# Redesigning a minibinder against a ketosteroid isomerase-like enzyme

The target is a ketosteroid isomerase-like enzyme from an unclassified Pseudomonas.

Target sequence: MSEDSLTPQERHILDLENKRCAALGSGDLSTLGQLLSRDLLHVHTRGNSDSYESYLDYMRSFLEVLKVERGELRVRIYGETAVMTGTQVNTARLRIGDPQVMRIESKAMQVWAKEADGQWRLAAFQATPIGVPTPVN

Starting binder: SIVRYFLDLVEEFFGELDYLIERQVRRIRRMLERRRRRGKDIDDLDLDDPEDRELYEMIEAVIDYIERRR

This is the structural model for those sequences.
């Protein structure tokens, strides 16, 4: 999607996604928590899911995300809901024992919702895996 | 024992573990098998042995992961 063709709201939501990726890659869980809806549903590539508190706990306690790369992002706005699709590549490792850095590739669909306070927050994220995670050496 | 509790727990949650945790469970199983081949009791982790201490900590961490996500 060309930046010159973006509406102001589409640009805003893309900027929020960029902030979400940067927060994950830097371990900034405070910023991440501000971007997420308290009603969050996050479905991981294996089909297991998290809510707001368990997702943040997972990132805090178990998974170190080193980088999040997005591609082919498209945003479609339906009033106070926006659907975003695209590819996602996570570079990550466990915080508990295994130092092996892994590459996790997926196609993702996510929903941003404008909440009562006027702020857009990520309300749903679901990733379909592309292959299996591979080591990064 | 913590080892038997771990084995029962990961069996119960099979298919619900994320990919990286599943990878860690496989590493733990290989370490337990290596100990068994050396004649060690599955329940007899010696926390003064650095390898056994590392294994104990890995097991505890996976149990903690599953327990906090139930």
């Amino acid at each position: 999607m060309s930046e010159d063709s973006l509406t102001p709201q589409e640009r805003h939501i893309l900027d929020l996604e960029n902030k979400r990726c940067a927060a994950l890659g830097s371990g900034d869980l405070s910023t991440l928590g501000q971007l997420l809806s308290r009603d969050l549903l996050h479905v991981h590539t294996r089909g297991n899911s998290d809510s707001y508190e368990s997702y943040l706990d997972y990132m805090r306690s178990f998974l170190e995300v080193l980088k999040v790369e997005r591609g082919e992002l498209r945003v479609r706005i339906y009033g106070e809901t926006a659907v975003m699709t695209g590819t996602q590549v996570n570079t990550a490792r466990l915080r508990i024992g295994d130092p092996q850095v892994m590459r996790i590739e997926s196609k993702a669909m996510q929903v941003w919702a404008k909440e009562a306070d006027g702020q857009w927050r990520l309300a749903a994220f679901q990733a379909t895996p592309i292959g299996v995670p591979t080591p990064v050496n | 024992s913590i080892v038997r509790y771990f084995l029962d727990l990961v069996e119960e949650f099979f298919g619900e573990l994320d990919y990286l945790i599943e990878r860690q469970v496989r590493r733990i199983r290989r370490m337990l098998e290596r100990r068994r081949r050396r004649g060690k009791d599955i329940d007899d982790l010696d926390l003064d042995d650095p390898e056994d201490r590392e294994l104990y900590e890995m097991i505890e961490a996976v149990i903690d992961y599953i327990e906090r996500r139930r």

All structures and binding effects described here are computed predictions, not measurements.

## 1. D18P

Replacing the binder's loop residue D18 with proline is predicted to be strongly beneficial. The aspartate hydrogen-bonds to target Y58; proline gives up that bond but rests against both Y58 and N48. The neighbouring binder L17 gains a backbone hydrogen bond to target R46, so proline may hold the loop in a useful shape. This variant becomes the running best.

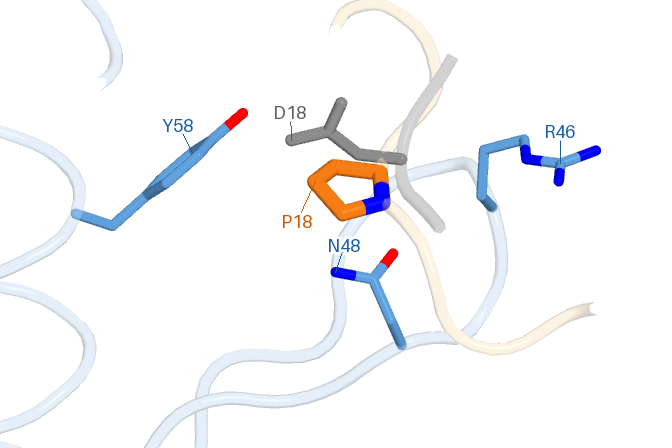
D18P beside target R46, N48 and Y58, with the old side chain gray, the new one orange and target residues blue. Dashes in these pictures mark polar contacts in a single prediction; the text goes by what most predictions agree on, which may be fewer bonds.

## 2. L17Q, I21Y and Q24F

With L17Q in the loop and I21Y and Q24F in helix 2, predicted affinity is much lower. In the running best, binder I21 and Q24 both lie against target L94, and Q24 hydrogen-bonds to the backbone of target I96. Two aromatic rings may crowd this patch, but the variant cannot be placed reliably enough to tell.

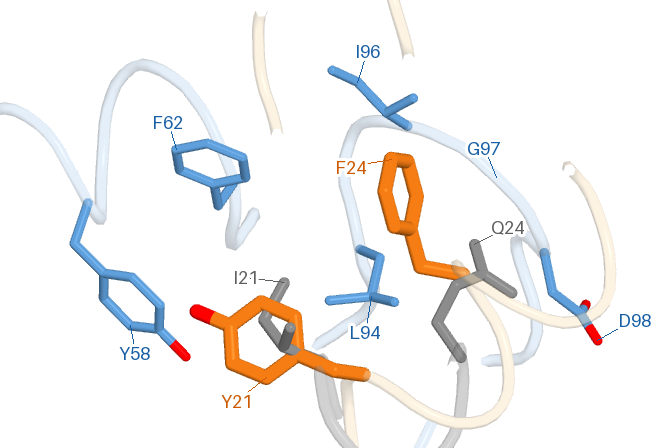
Q24F and I21Y with target Y58, F62, L94 and I96 to D98.

## 3. Y19F

Y19F, in helix 2, is predicted to be neutral. Phenylalanine keeps the tyrosine's contacts with target R46 and P133 and adds M102, suggesting that the hydroxyl contributes little. The running best retains Y19.

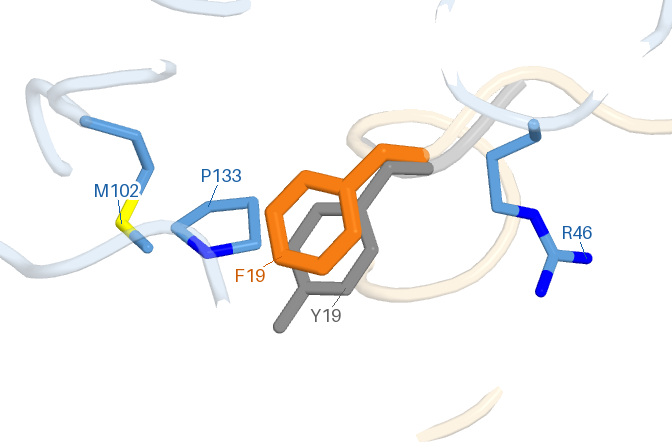
Y19F among target R46, M102 and P133.

## 4. Q24K

Q24K is expected to reduce affinity sharply. Lysine still touches target L94 but loses G97 and the hydrogen bond to the I96 backbone, and binder L17 loses its bond to target R46. A neutral amide appears to fit beside this target loop better than a longer, charged side chain.

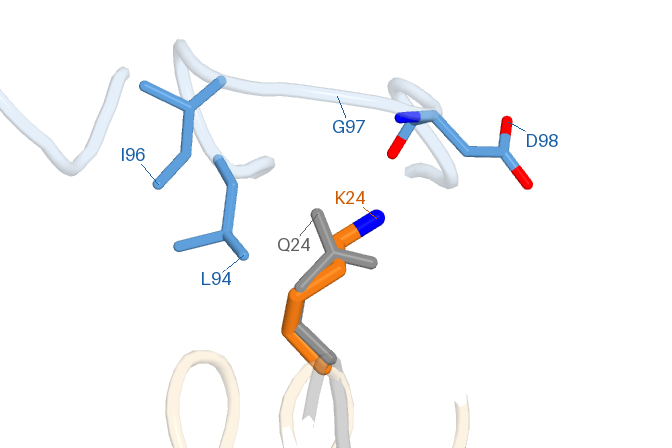
Q24K next to target L94, I96, G97 and D98.

## 5. E22Q

Predicted affinity is essentially unchanged by E22Q in helix 2. Glutamine stays against target R46 without the glutamate's salt bridge, while binder R27 gains a bridge to target D98. Either the original bridge matters little or the new one compensates. The replacement is not kept.

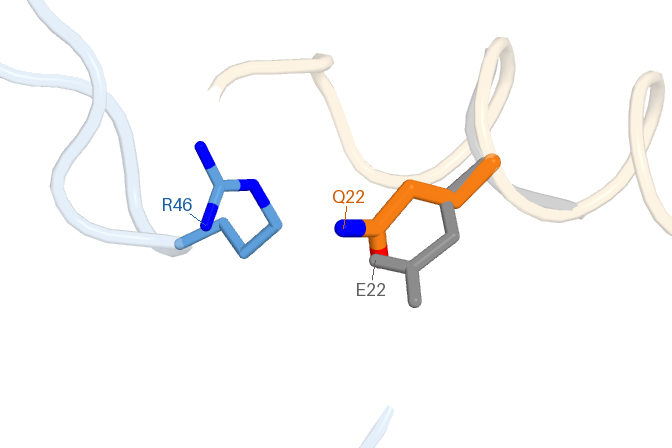
E22Q beside target R46.

## 6. E22Y, E57R and E60V

Combining E22Y with the helix 3 replacements E57R and E60V is predicted to be beneficial. Tyrosine lies against target R46 without the old salt bridge, and the backbone of binder F14 gains a hydrogen bond to that arginine, although binder Q24 loses its bond to target I96.

Aromatic rings often pair well with arginine, which could explain the gain. Binder position 57 only grazes target I96 before and after, and position 60 has no lasting contact, but the three changes also make the binder less negative, so their effects cannot be separated. All three enter the running best.

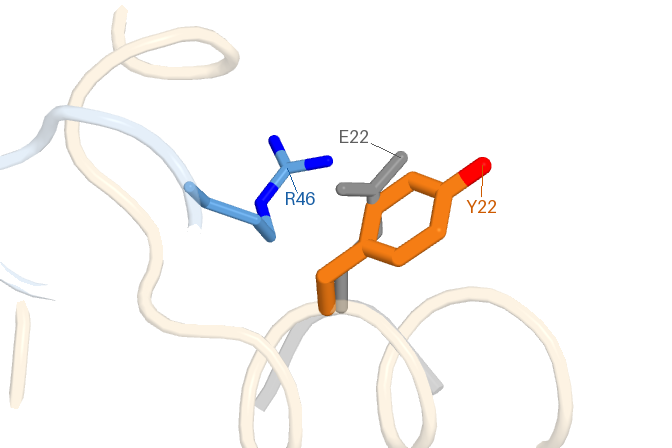
E22Y beside target R46.

## 7. Y19H and Y22Q

Together, Y19H and Y22Q are predicted to be strongly deleterious. Histidine keeps the contacts with target R46 and P133 and even adds a hydrogen bond to T45. Glutamine still touches R46, but the backbone bond from binder F14 disappears. That bond arrived alongside Y22 and may depend on it, though either replacement could be responsible for the drop.

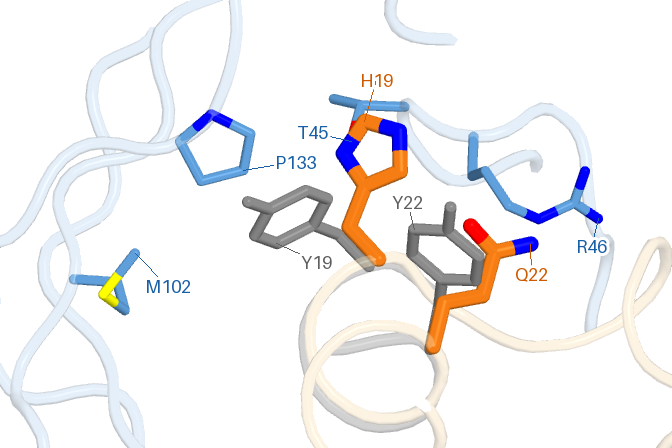
Y19H and Y22Q with target T45, R46, M102 and P133.

## 8. R23E and Y65W

Pairing R23E in helix 2 with Y65W in helix 3 is expected to reduce affinity greatly. Binder R23 forms a salt bridge with target D98 and leans on Q100 and M102; glutamate holds none of these, plausibly because D98 repels it. Tryptophan preserves the tyrosine's contacts with target Y58 and F62. The charge reversal is the likelier cause, but the larger ring may contribute.

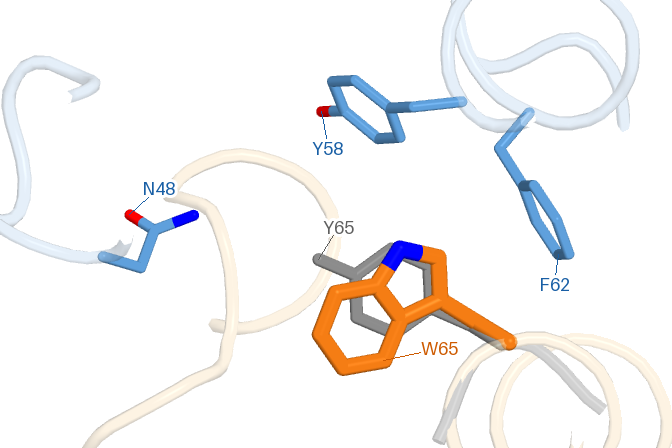
Y65W with target N48, Y58 and F62.

## 9. R57V and D64S

Predicted affinity is far lower with R57V and D64S in helix 3, and no dependable binding arrangement emerges. Beforehand, binder R57 only brushes target I96, and binder D64 only brushes target F62. Such marginal contacts do not explain so large a loss.

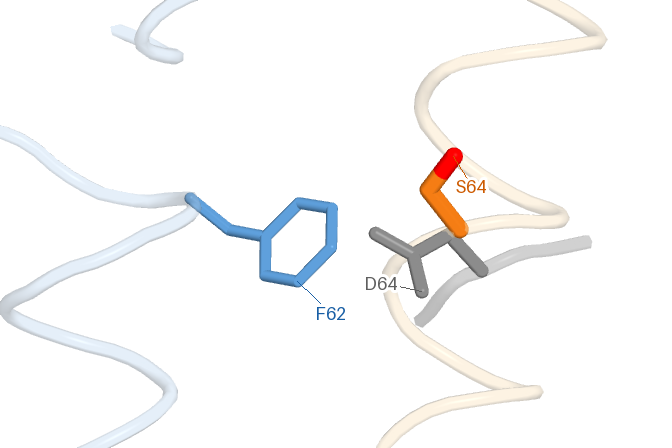
D64S near target F62.

## 10. Q24H and Y65M

The variant carrying Q24H and Y65M has much lower predicted affinity. It alters two contact patches at once: binder Q24 meets target L94 and G97, while binder Y65 meets target Y58 and F62. Its position on the target is uncertain, leaving each replacement's share unresolved.

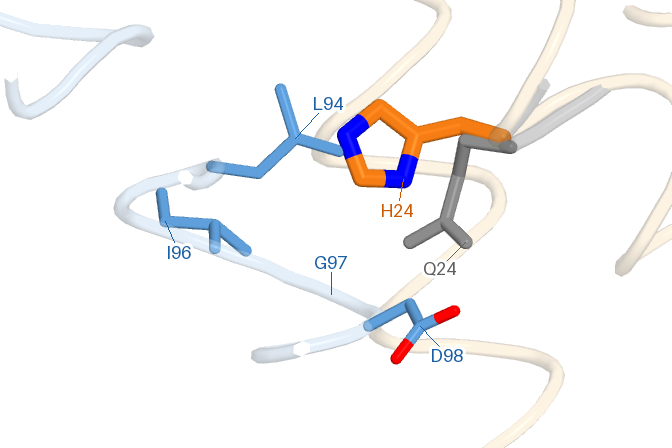
Q24H near target L94 and I96 to D98, with the variant superimposed on the earlier design's pose.

## 11. E11R

E11R, in helix 1, is predicted to be highly deleterious. The glutamate has no persistent target contact, whereas arginine forms a salt bridge with target D98, so the contacts alone do not account for the result. Binder R23 already pairs with D98, and another arginine might concentrate too much positive charge there.

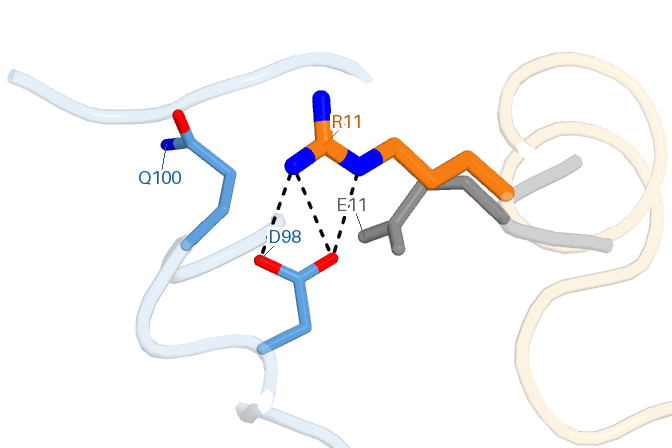
E11R near target D98 and Q100, with the old binder superimposed on the new pose.

## 12. Y19L

Y19L is expected to reduce affinity substantially. The tyrosine rests on target R46 and P133, but with leucine the model finds no convincing placement for the binder. Since phenylalanine is tolerated in an earlier variant, hydrophobicity alone seems insufficient; leucine's branched shape may fit poorly.

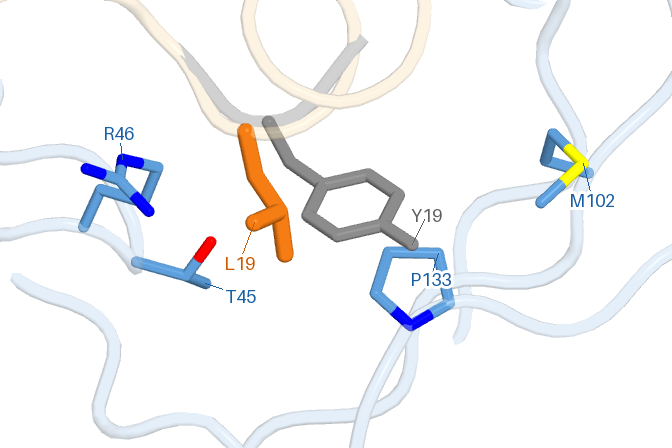
Y19L with target T45, R46, M102 and P133.

## 13. R27V and R68E

R27V in helix 2 and R68E in helix 3 are jointly predicted to be neutral. Valine nearly loses touch with target D98. Glutamate gives up the arginine's salt bridge to target D57, hydrogen bond to S61 and contact with F62, and puts a like charge near D57. Gains elsewhere may offset this: binder Y19 reaches target M102, binder I21 reaches target F62, and binder Q24 regains its bond to target I96. Neither replacement is kept.

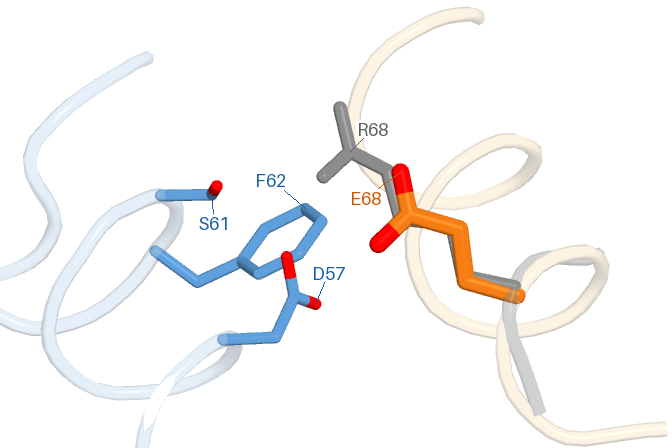
R68E with target D57, S61 and F62.

## 14. Y19E and R27K

Y19E together with R27K is expected to enhance affinity. Glutamate keeps the tyrosine's contacts with target R46 and P133; its charge may suit the arginine, although no salt bridge is modelled. Lysine stays against target D98 and adds a salt bridge to it. Binder L20 also picks up target I104, and binder D64 settles against target F62. Neither replacement is tested alone, and both join the running best.

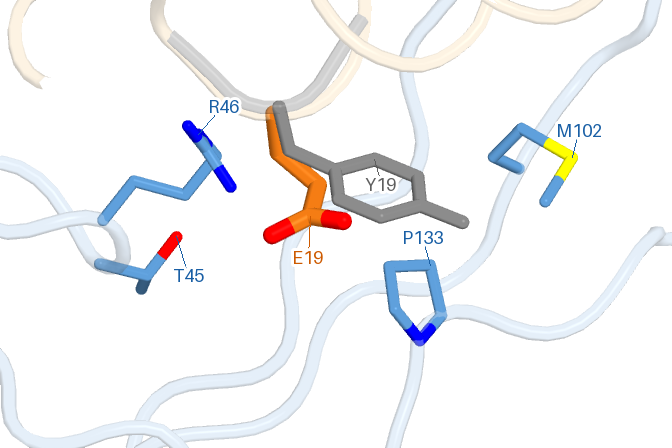
Y19E with target T45, R46, M102 and P133.

## 15. Y65M

On its own, Y65M is predicted to be strongly deleterious. Tyrosine spans target Y58 and F62, whereas methionine reaches only F62, and binder R23, M58 and D64 also lose contacts. A flexible chain seems a poor substitute for a broad ring on this aromatic patch, which could also account for the loss in variant 10.

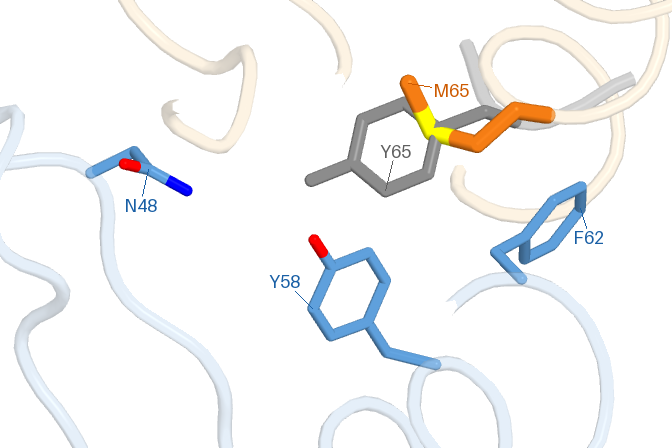
Y65M with target N48, Y58 and F62.

## 16. E19S, E54Q and M58Q

With E19S and the helix 3 replacements E54Q and M58Q, predicted affinity is far lower. In the running best, binder E19 contacts target R46 and P133, while binder M58 rests on target G97, which binder E54 only skims. Serine may be too short and glutamine too polar to stand in for E19 and M58, but the modelled complex is too uncertain to show this.

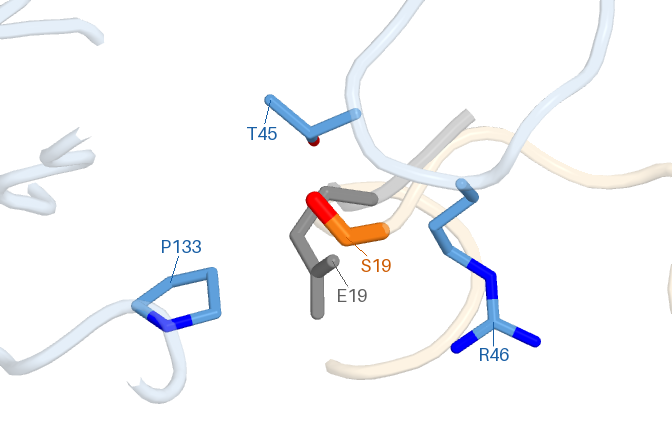
E19S with target T45, R46 and P133.

## 17. E19W and L20W

The adjacent replacements E19W and L20W are expected to reduce affinity severely, and they leave no trustworthy binding geometry. Binder L20 normally nestles among target L63, R93, L94, M102 and I104. Tryptophan is plausibly too large for that pocket, though the second tryptophan, replacing the contact with target R46 and P133, may also interfere.

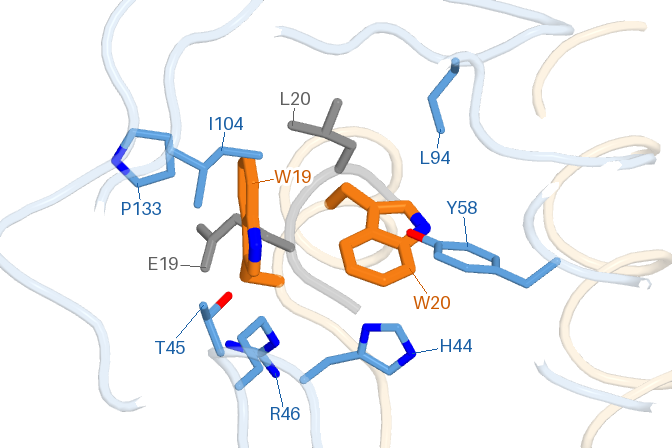
L20W and E19W near target R46, Y58, L94, I104 and P133, with the variant superimposed on the earlier design's pose.

## The final design and what the target favors

The best design overall is variant 14, which carries D18P, Y19E, E22Y, R27K, E57R and E60V. Its predicted affinity is much higher than the starting binder's, and its interface is modelled with confidence.

Final binder: SIVRYFLDLVEEFFGELPELIYRQVRKIRRMLERRRRRGKDIDDLDLDDPEDRELYRMIVAVIDYIERRR

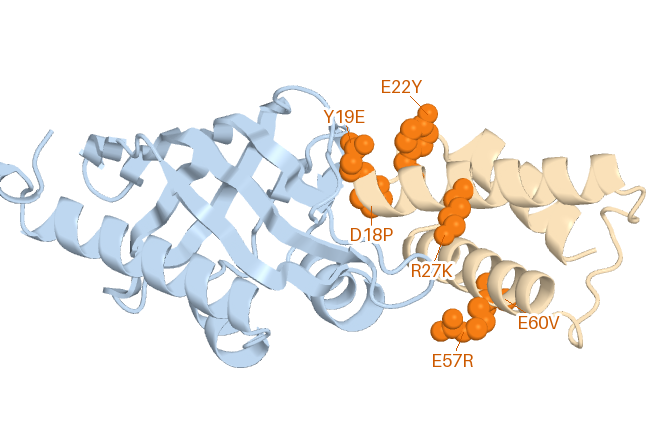
The final complex, with the target pale blue, the binder pale orange and side chains that differ from the start as orange spheres.

The predictions favor proline at binder position 18, the only gain traced to a single replacement, in a loop whose F14 and L17 backbones hydrogen-bond to target R46. Binder E19 and Y22 also meet that arginine, though each arrives with other changes. Position 19 accepts tyrosine, phenylalanine or, alongside K27, glutamate. Leucine is disfavored there, while histidine, serine and tryptophan appear only in unfavorable combinations.

Along helix 2, the favored pattern is leucine at 20 in the target's largely hydrophobic pocket, isoleucine at 21 and glutamine at 24 against target L94, and positive side chains at 23 and 27 facing target D98. On helix 3, the predictions prefer tyrosine at 65 across target Y58 and F62, while the contacts of binder R68 appear more negotiable.

The clearest changes to avoid, besides leucine at 19, are lysine at 24, methionine at 65 and arginine at 11. Combined replacements also caution against extra bulk at 20, 21 and 24, an acid at 23, and changing R57 and D64 together. An added salt bridge or hydrogen bond does not by itself ensure higher predicted affinity.